# Editing a nanobody against a bacterial carrier domain

A glutamate near the end of a helix, set between an aspartate and a tyrosine, was the most distinctive residue of this site on a bacterial carrier domain-containing protein. Beside it lay a second helix, offering valine and phenylalanine side chains. All structures and binding outcomes here were computed, and none was tested by experiment.

Target sequence: MLDEKQLKDTVLAYVKDEYVEDEEEADELTPDTPLISGGIVDSFSMVSLKVFLEKRYQIQIPDADATPQSFDTVNKIVELVKRFKGE

Starting nanobody: QVQLQESGGGLVQAGGSLRLSCTVSGRIGDFSASGWFRQAAGKGREFVAAMRWYRDKAYHTDSVKGRFTISKDSAKNTMYLQMNSLKPEDTAVYYCAHVGFPVNIRDLEDYDNWGQGTQVTVSS

Predicted complex (target, then binder):
């Protein structure tokens, strides 16, 4: 069963742990922080993030749905995971 | 499939240093990781340090932060663990490990290729 709060917390923690090197910057990260448009996660890192989500939640996210717009915040990523997990 | 070759273990006095090496043979995937786990006598295998091959971010367990440093030489497909300020508690068999994509980079269950292990013994 997919717990939305746990999903959000897990994705946020993964982004901080994997893509943010500065502790002060990591502490300021929120579920609404622009990841792609804000320069925190580049295009190659977006591919690795997609693979993480697919493996962790046992889903497949088509390339057409894995866009800079749909991956730009933790909240948007959460909605994407819920969509492919529930559908 | 990769193969792992470890070296650098041995006997050292407390406060001393050792450097472990792990050479990865075979195809290294774009998002793969290698790292070090250790197993003290009578205990389970525990995470020490890891690094993804495509980027420079390192992961260390809290008890070794500031003393151990993982690094890599991508040209030689070799990962290193520099162990400084060694304590008797660091005595263990150290295993190099590799995985194509770790979901949880610190979890031993994510790793599917293992070295033979090298003994590190720190005398008081």
């Amino acid at each position: 069963m997919l717990d939305e709060k746990q999903l959000k917390d897990t994705v946020l923690a993964y982004v901080k742990d994997e893509y943010v090197e500065d502790e002060e910057e990591a502490d300021e990260l929120t579920p609404d922080t622009p990841l792609i448009s804000g320069g925190i996660v580049d295009s190659f890192s977006m591919v690795s993030l997609k693979v993480f989500l697919e493996k962790r939640y046992q889903i497949q996210i088509p390339d057409a749905d894995a866009t800079p717009q749909s991956f730009d915040t933790v909240n948007k990523i959460v909605e994407l995971v819920k969509r492919f997990k529930g559908e | 499939q990769v193969q792992l070759q470890e070296s650098g273990g041995g006997l050292v006095q407390a406060g001393g240093s050792l450097r472990l090496s792990c050479t990865v043979s075979g195809r290294i995937g774009d998002f793969s990781a290698s790292g070090w786990f250790r197993q003290a006598a009578g205990k389970g295998r525990e995470f020490v340090a890891a690094m993804r091959w495509y980027r420079d971010k390192a992961y260390h367990t809290d008890s070794v932060k500031g003393r151990f440093t993982i690094s890599k030489d991508s040209a030689k497909n070799t990962m290193y663990l520099q162990m400084n300020s060694l304590k008797p508690e660091d005595t263990a068999v150290y295993y190099c490990a590799h995985v194509g994509f770790p979901v949880n980079i610190r979890d031993l269950e994510d790793y599917d290729n293992w070295g033979q292990g090298t003994q590190v013994t720190v005398s008081s």

Residues are numbered sequentially along each chain, with no antibody numbering scheme. At the start, the nanobody's CDR2 met that glutamate, target E18, while CDR1 and CDR3 rested against the second helix. Each round edited the baseline, the best design up to that point.

## Round 1: S32G, Y54N, R55G and F101L

Together, S32G in CDR1, Y54N and R55G in CDR2, and F101L in CDR3 were predicted to weaken binding severely. Binder Y54 had hydrogen-bonded to target S48, R55 had engaged target E18 and Y19, and F101 had covered target V51, F52 and K55. Only S32 had lacked a stable partner. The variant had no reliable pose, so the loss could not be traced to one edit.

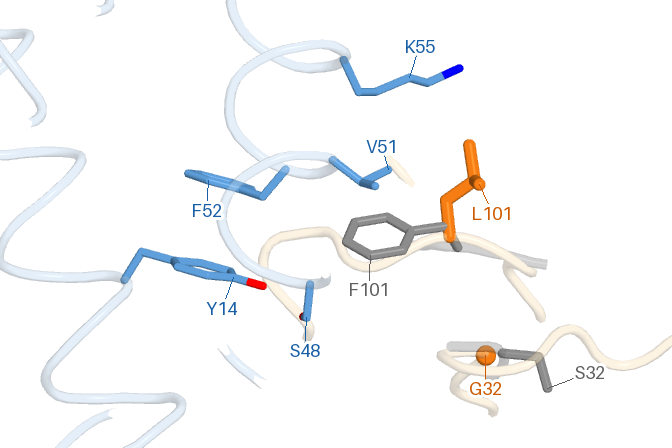
F101L and S32G near target V51, F52 and K55, with old side chains gray, new ones orange and target residues blue. Here and below, any dashes link polar atoms that lie close in one sampled model; only those that persist from model to model count as bonds in the text.

## Round 2: S32G, Y54N, Y59L and N104I

Predicted affinity increased with S32G, Y54N, Y59L and N104I, and all four entered the baseline. In a shifted pose, I104 in CDR3 lay against target Y14 and F52, where asparagine had made no lasting contact. L59 in CDR2 leaned on target D17, replacing the tyrosine's hydrogen bond to E18. N54 gave up the contacts with target F44 and S48, and G32 stayed free.

Isoleucine plausibly suited the two aromatic rings better than a polar amide did, although no edit was tested alone.

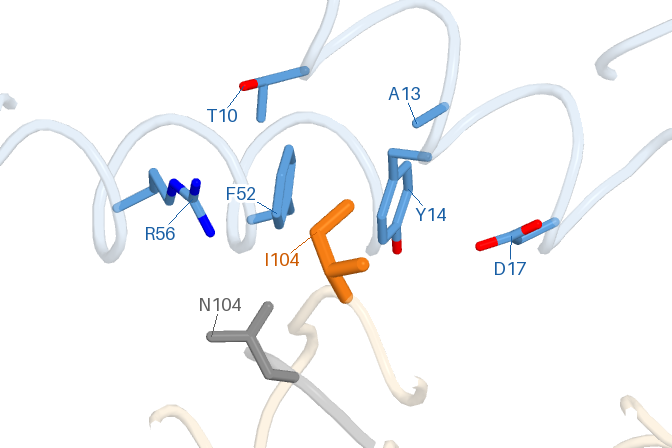
N104I with target Y14, F52 and R56.

## Round 3: F31L, R52K, R55G and L59I

The combination of F31L, R52K, R55G and L59I was predicted to be highly damaging. In CDR1, L31 lost the phenylalanine's contact with target S48. K52 kept the salt bridge to target E18 but not the packing, and I59 still touched D17. G55 retained none of the arginine's links to target E18, Y19 and S48, and binder K57 slipped from D17 and E21. A looser CDR2 grip probably contributed.

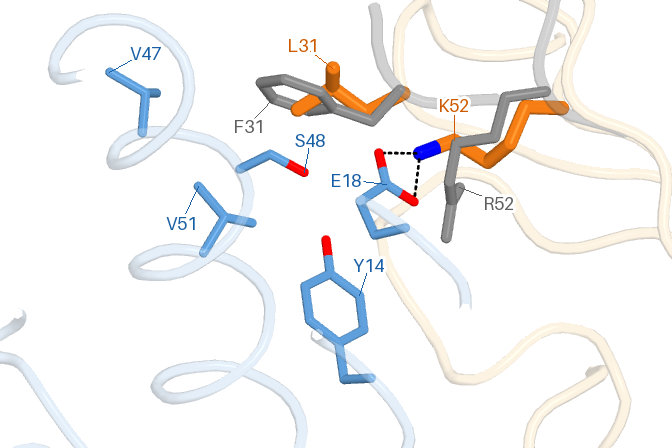
R52K and F31L beside target Y14, E18 and S48.

## Round 4: R55Y, L59F, I104G and D110Q

With R55Y, L59F, I104G and D110Q, predicted affinity fell steeply. No dependable pose emerged. Tyrosine could not supply R55's salt bridge to target E18, and glycine had no side chain to lay on target Y14 and F52. Either could have mattered, as could the added bulk at binder position 59. D110 in CDR3 had only grazed target R56.

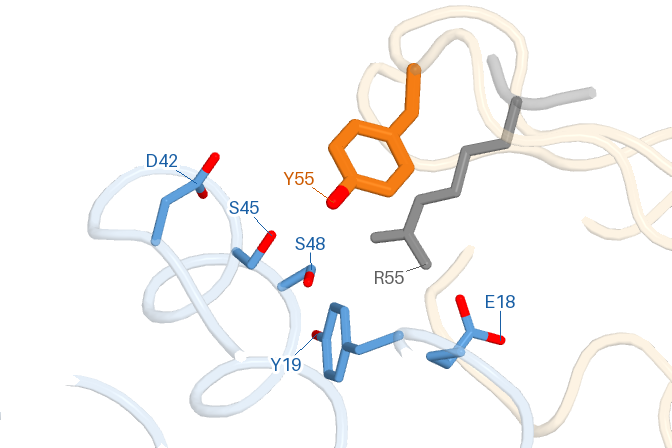
R55Y among target E18, Y19 and S48.

## Round 5: R55G, L59Y, F101L and I104D

R55G, L59Y, F101L and I104D were jointly predicted to weaken binding greatly. The model could not place this variant with confidence. The set removed binder R55's charge and put a carboxylate where I104 had met target Y14 and F52, near acidic D17. Both changes looked unfavorable, but could not be separated from the other two.

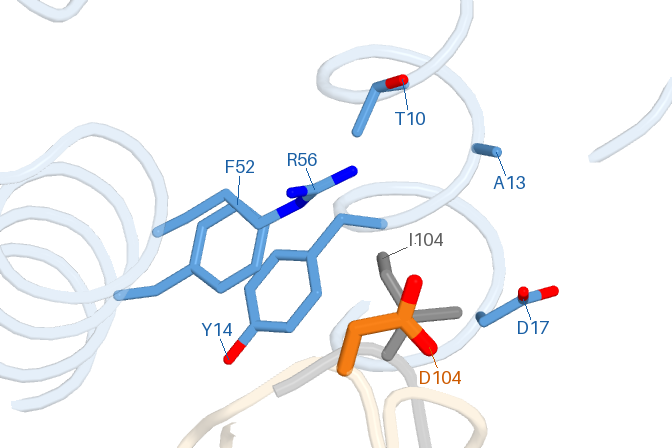
I104D near target Y14, D17 and F52.

## Round 6: R106Y

On its own, R106Y in CDR3 was predicted to weaken binding. Arginine had formed a salt bridge with target D17, whereas tyrosine only brushed A13 and D17. Binder R52 and R55 also each lost a contact with target E18, and I104 left Y14. The charge pair therefore seemed to help hold the neighboring contacts in place.

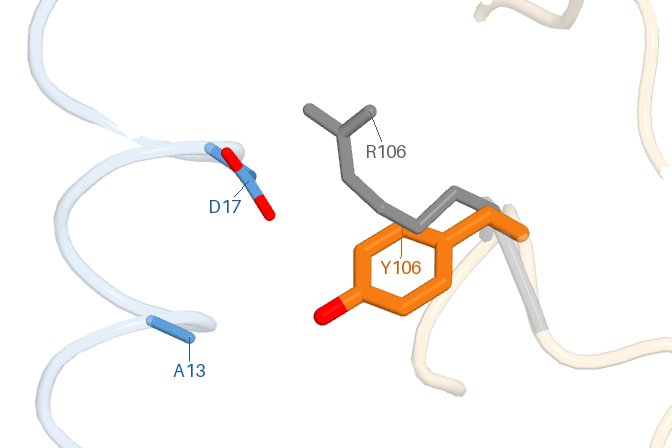
R106Y beside target A13 and D17.

## Round 7: K57Q, P102W, I104M and D110E

Predicted affinity dropped sharply under K57Q, P102W, I104M and D110E. Binder K57 in CDR2 had hydrogen-bonded to the backbone of target K16, D17 and V20, the kind of helix-end setting that suits a positive amine. P102 in CDR3 had nestled among target Y14, S48, V51 and F52, possibly leaving little room for tryptophan. With no trustworthy pose, these explanations remained conjecture.

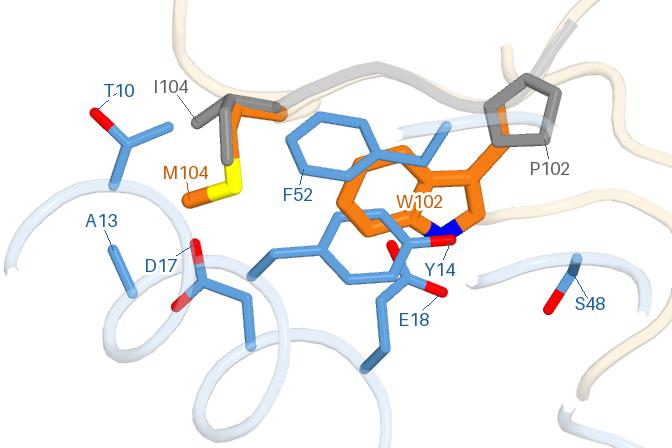
P102W and I104M, overlaid on the earlier design's pose, near target Y14, S48 and F52.

## Round 8: F31H, R55K, K57I and R106G

The set F31H, R55K, K57I and R106G was predicted to be severely damaging. It yielded no credible complex. Isoleucine could not reproduce K57's side-chain hydrogen bonds, and glycine could not pair with target D17 as R106 had. Losing two positive charges at this acidic patch was a likely cause, leaving the effects of F31H and R55K unknown.

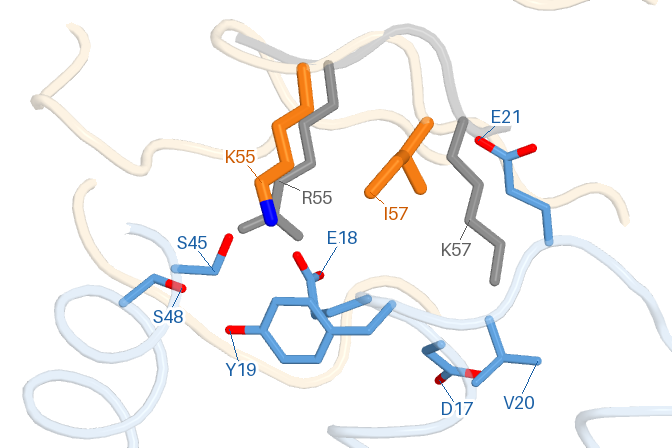
K57I and R55K beside target D17, E18, V20 and E21.

## Round 9: I104K

The single edit I104K was predicted to weaken binding drastically. Isoleucine had rested on target Y14 and F52, and with lysine the model found no convincing pose. Despite the acidic residues nearby, this spot appeared to favor a nonpolar side chain, perhaps because burying a charge between the rings was costly.

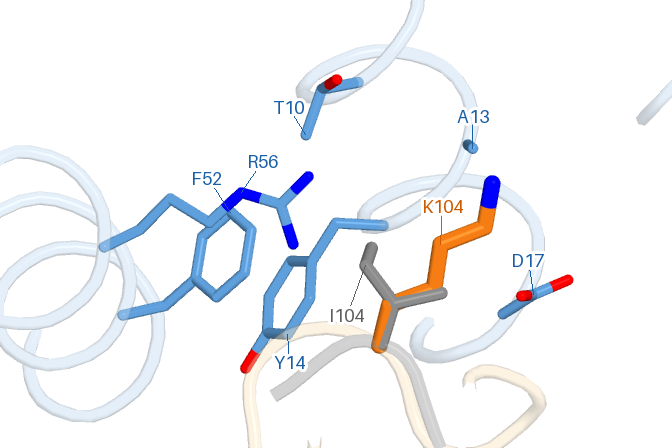
I104K, overlaid on the earlier design's pose, near target Y14, F52 and R56.

## Round 10: I105V

I105V in CDR3 was predicted to be advantageous and joined the baseline. Both residues only skimmed target E18. Binder R106 gained packing against target D17, while R55 lost its salt bridge to E18. The smaller side chain may have let the loop settle differently, but the contacts did not clearly explain the gain.

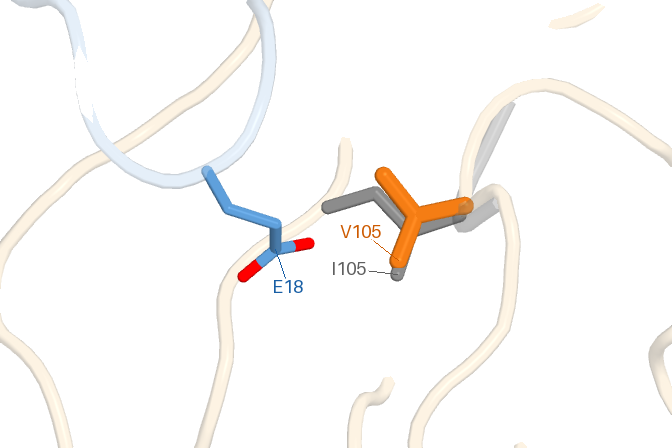
I105V next to target E18.

## Round 11: F31A, R55K, K57R and P102R

Combining F31A, R55K, K57R and P102R brought a large decrease in predicted affinity. The variant's placement was too uncertain to interpret. Alanine removed the ring that had lain on target V47 and S48, and R102 put a long, charged side chain in proline's largely nonpolar niche. These looked more disruptive than the two charge-preserving swaps, though none was isolated.

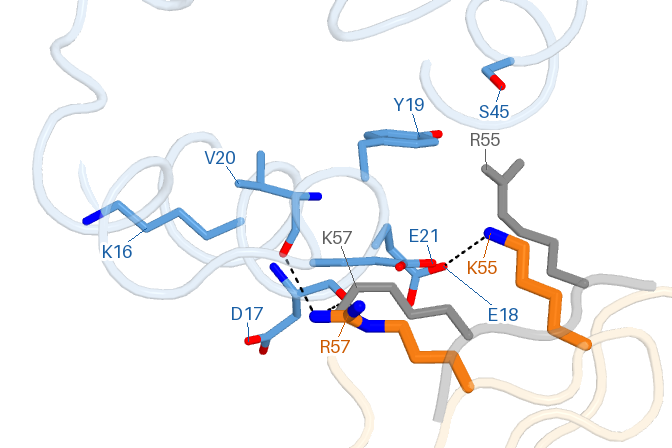
K57R and R55K near target D17, E18, Y19 and E21.

## Round 12: R55K and F101L

R55K with F101L was predicted to strengthen binding, and the pair was carried forward. Binder R55 had by then been touching target Y19 and S45. Lysine kept Y19 and regained both a salt bridge and a backbone hydrogen bond to E18, while binder K57 reached the backbone of target K16. Binder D62 also no longer sat close to the like-charged target E23.

L101 lost the phenylalanine's contact with target K55, and binder I104 came off Y14. The improved charge pairing may have outweighed these losses. Both edits had appeared in poorer combinations, which showed how little a group's result said about each member.

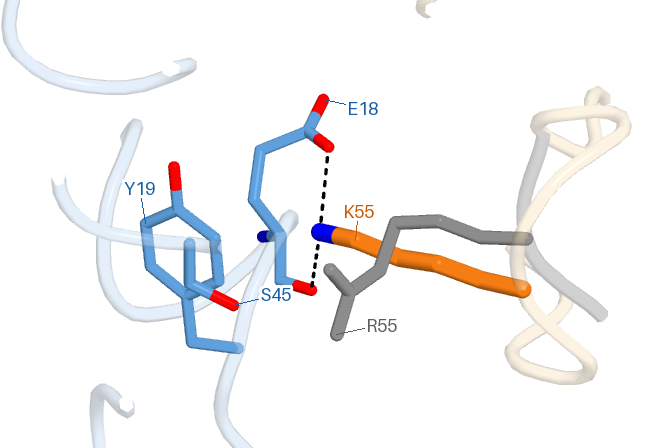
R55K with target E18, Y19 and S45.

## Round 13: K55Y

Predicted affinity decreased with K55Y in the binder. Tyrosine hydrogen-bonded to target E18 but lost the salt bridge and the packing on Y19. Binder R52 and K57 shed contacts too. A neutral hydrogen-bond donor was apparently an incomplete substitute for lysine beside this glutamate.

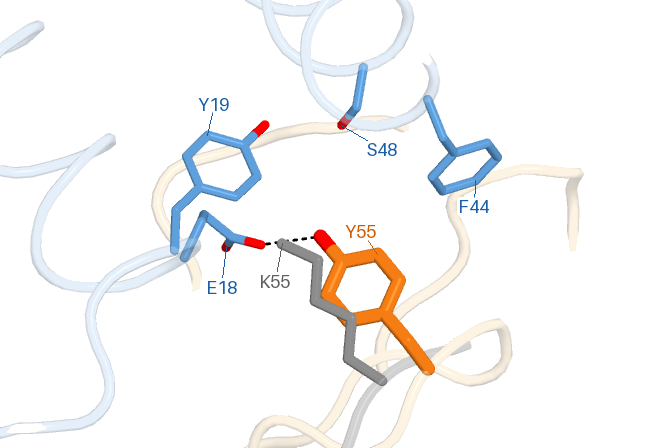
Binder edit K55Y beside target E18 and Y19.

## Round 14: L59E

L59E was predicted to be very damaging. Leucine had sat against target D17, and the glutamate variant had no well-defined pose. Repulsion between two neighboring carboxylates was the simplest inference.

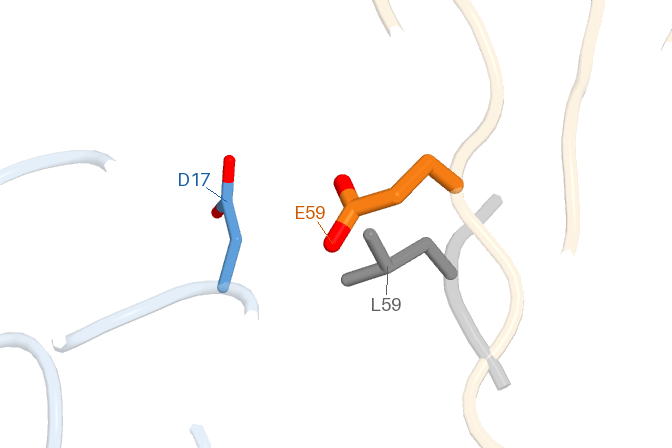
L59E next to target D17.

## Round 15: D110N

D110N was predicted to strengthen binding and became part of the baseline. Neither residue held a stable contact with the target, so the contacts offered no explanation. Removing a negative charge might have eased the approach to an acidic protein, or altered how CDR3 was supported.

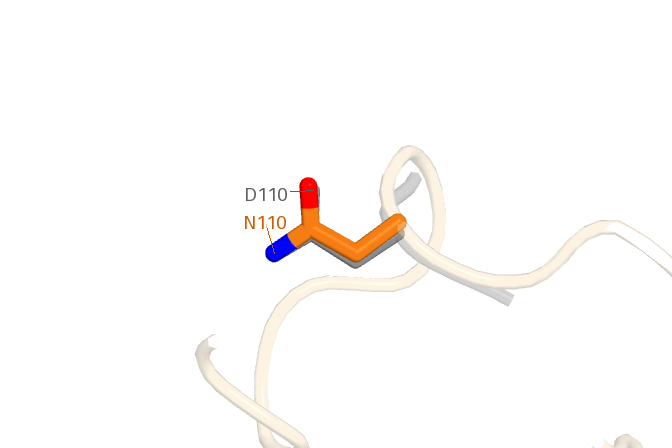
D110N, with no target residue close enough to draw.

## Round 16: P102V

P102V caused a steep decline in predicted affinity. Proline had packed against target S48, V51 and F52, whereas valine only grazed A13 in a different pose. Since the two residues are similar in size and both nonpolar, proline's ring shape and its restraint on the CDR3 backbone probably mattered.

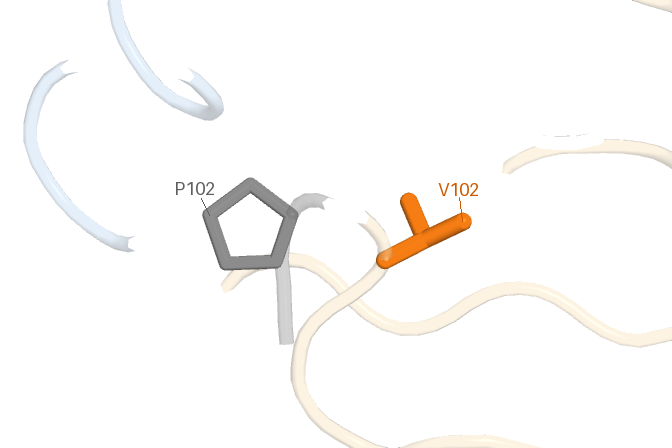
P102V, with the old binder overlaid on the new pose and no target residue close enough to draw.

## Round 17: V105H

V105H was predicted to weaken binding greatly. Valine had made only glancing contact with target E18, yet histidine left the complex without a reliable pose. So light a contact could not explain the loss. A larger, polar ring may have crowded the interface or disturbed the loop.

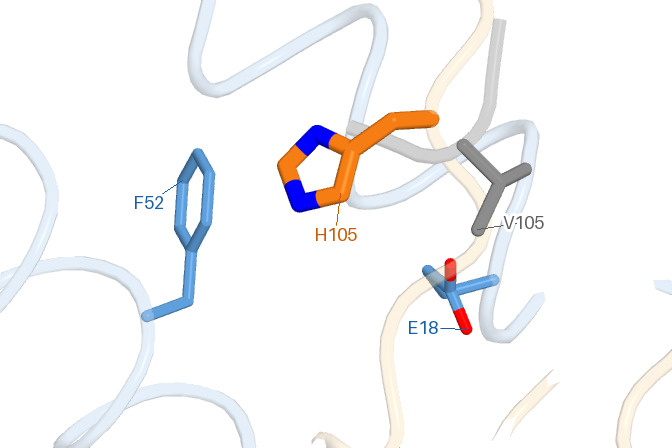
V105H, overlaid on the earlier design's pose, near target E18 and F52.

## The final design and what the target favors

The best design was the baseline set in round 15, carrying S32G, Y54N, R55K, Y59L, F101L, N104I, I105V and D110N. Its modelled interface was confident, and its predicted binding was far stronger than the starting nanobody's.

Final nanobody: QVQLQESGGGLVQAGGSLRLSCTVSGRIGDFGASGWFRQAAGKGREFVAAMRWNKDKALHTDSVKGRFTISKDSAKNTMYLQMNSLKPEDTAVYYCAHVGLPVIVRDLENYDNWGQGTQVTVSS

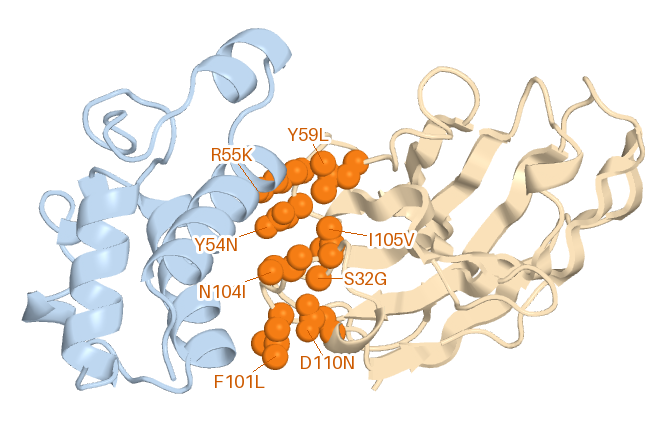
The final complex, with the target pale blue, the binder pale orange and side chains that differ from the start as orange spheres.

The predictions favored positive side chains around the target's acidic helix end. Binder R52 and K55 paired with target E18, R106 paired with D17, and K57 bonded to the backbone of K16, D17 and V20. Single edits supported the charges at binder positions 55 and 106, while R52 and K57 were changed only in groups.

Alongside these, the predictions favored compact nonpolar residues: binder P102 against target S48, V51 and F52, I104 against target F52 and R56, and L59 against target D17. Binder F31 on target S48 and L101 on target K55 completed the interface. At its margins, valine at binder position 105 and neutral asparagine at 110 were preferred.

The changes to avoid, by these predictions, were trading the positive charge at binder position 55 or 106 for tyrosine, placing an acid at 59 or a charge at 104, putting histidine at 105, and replacing the proline at 102.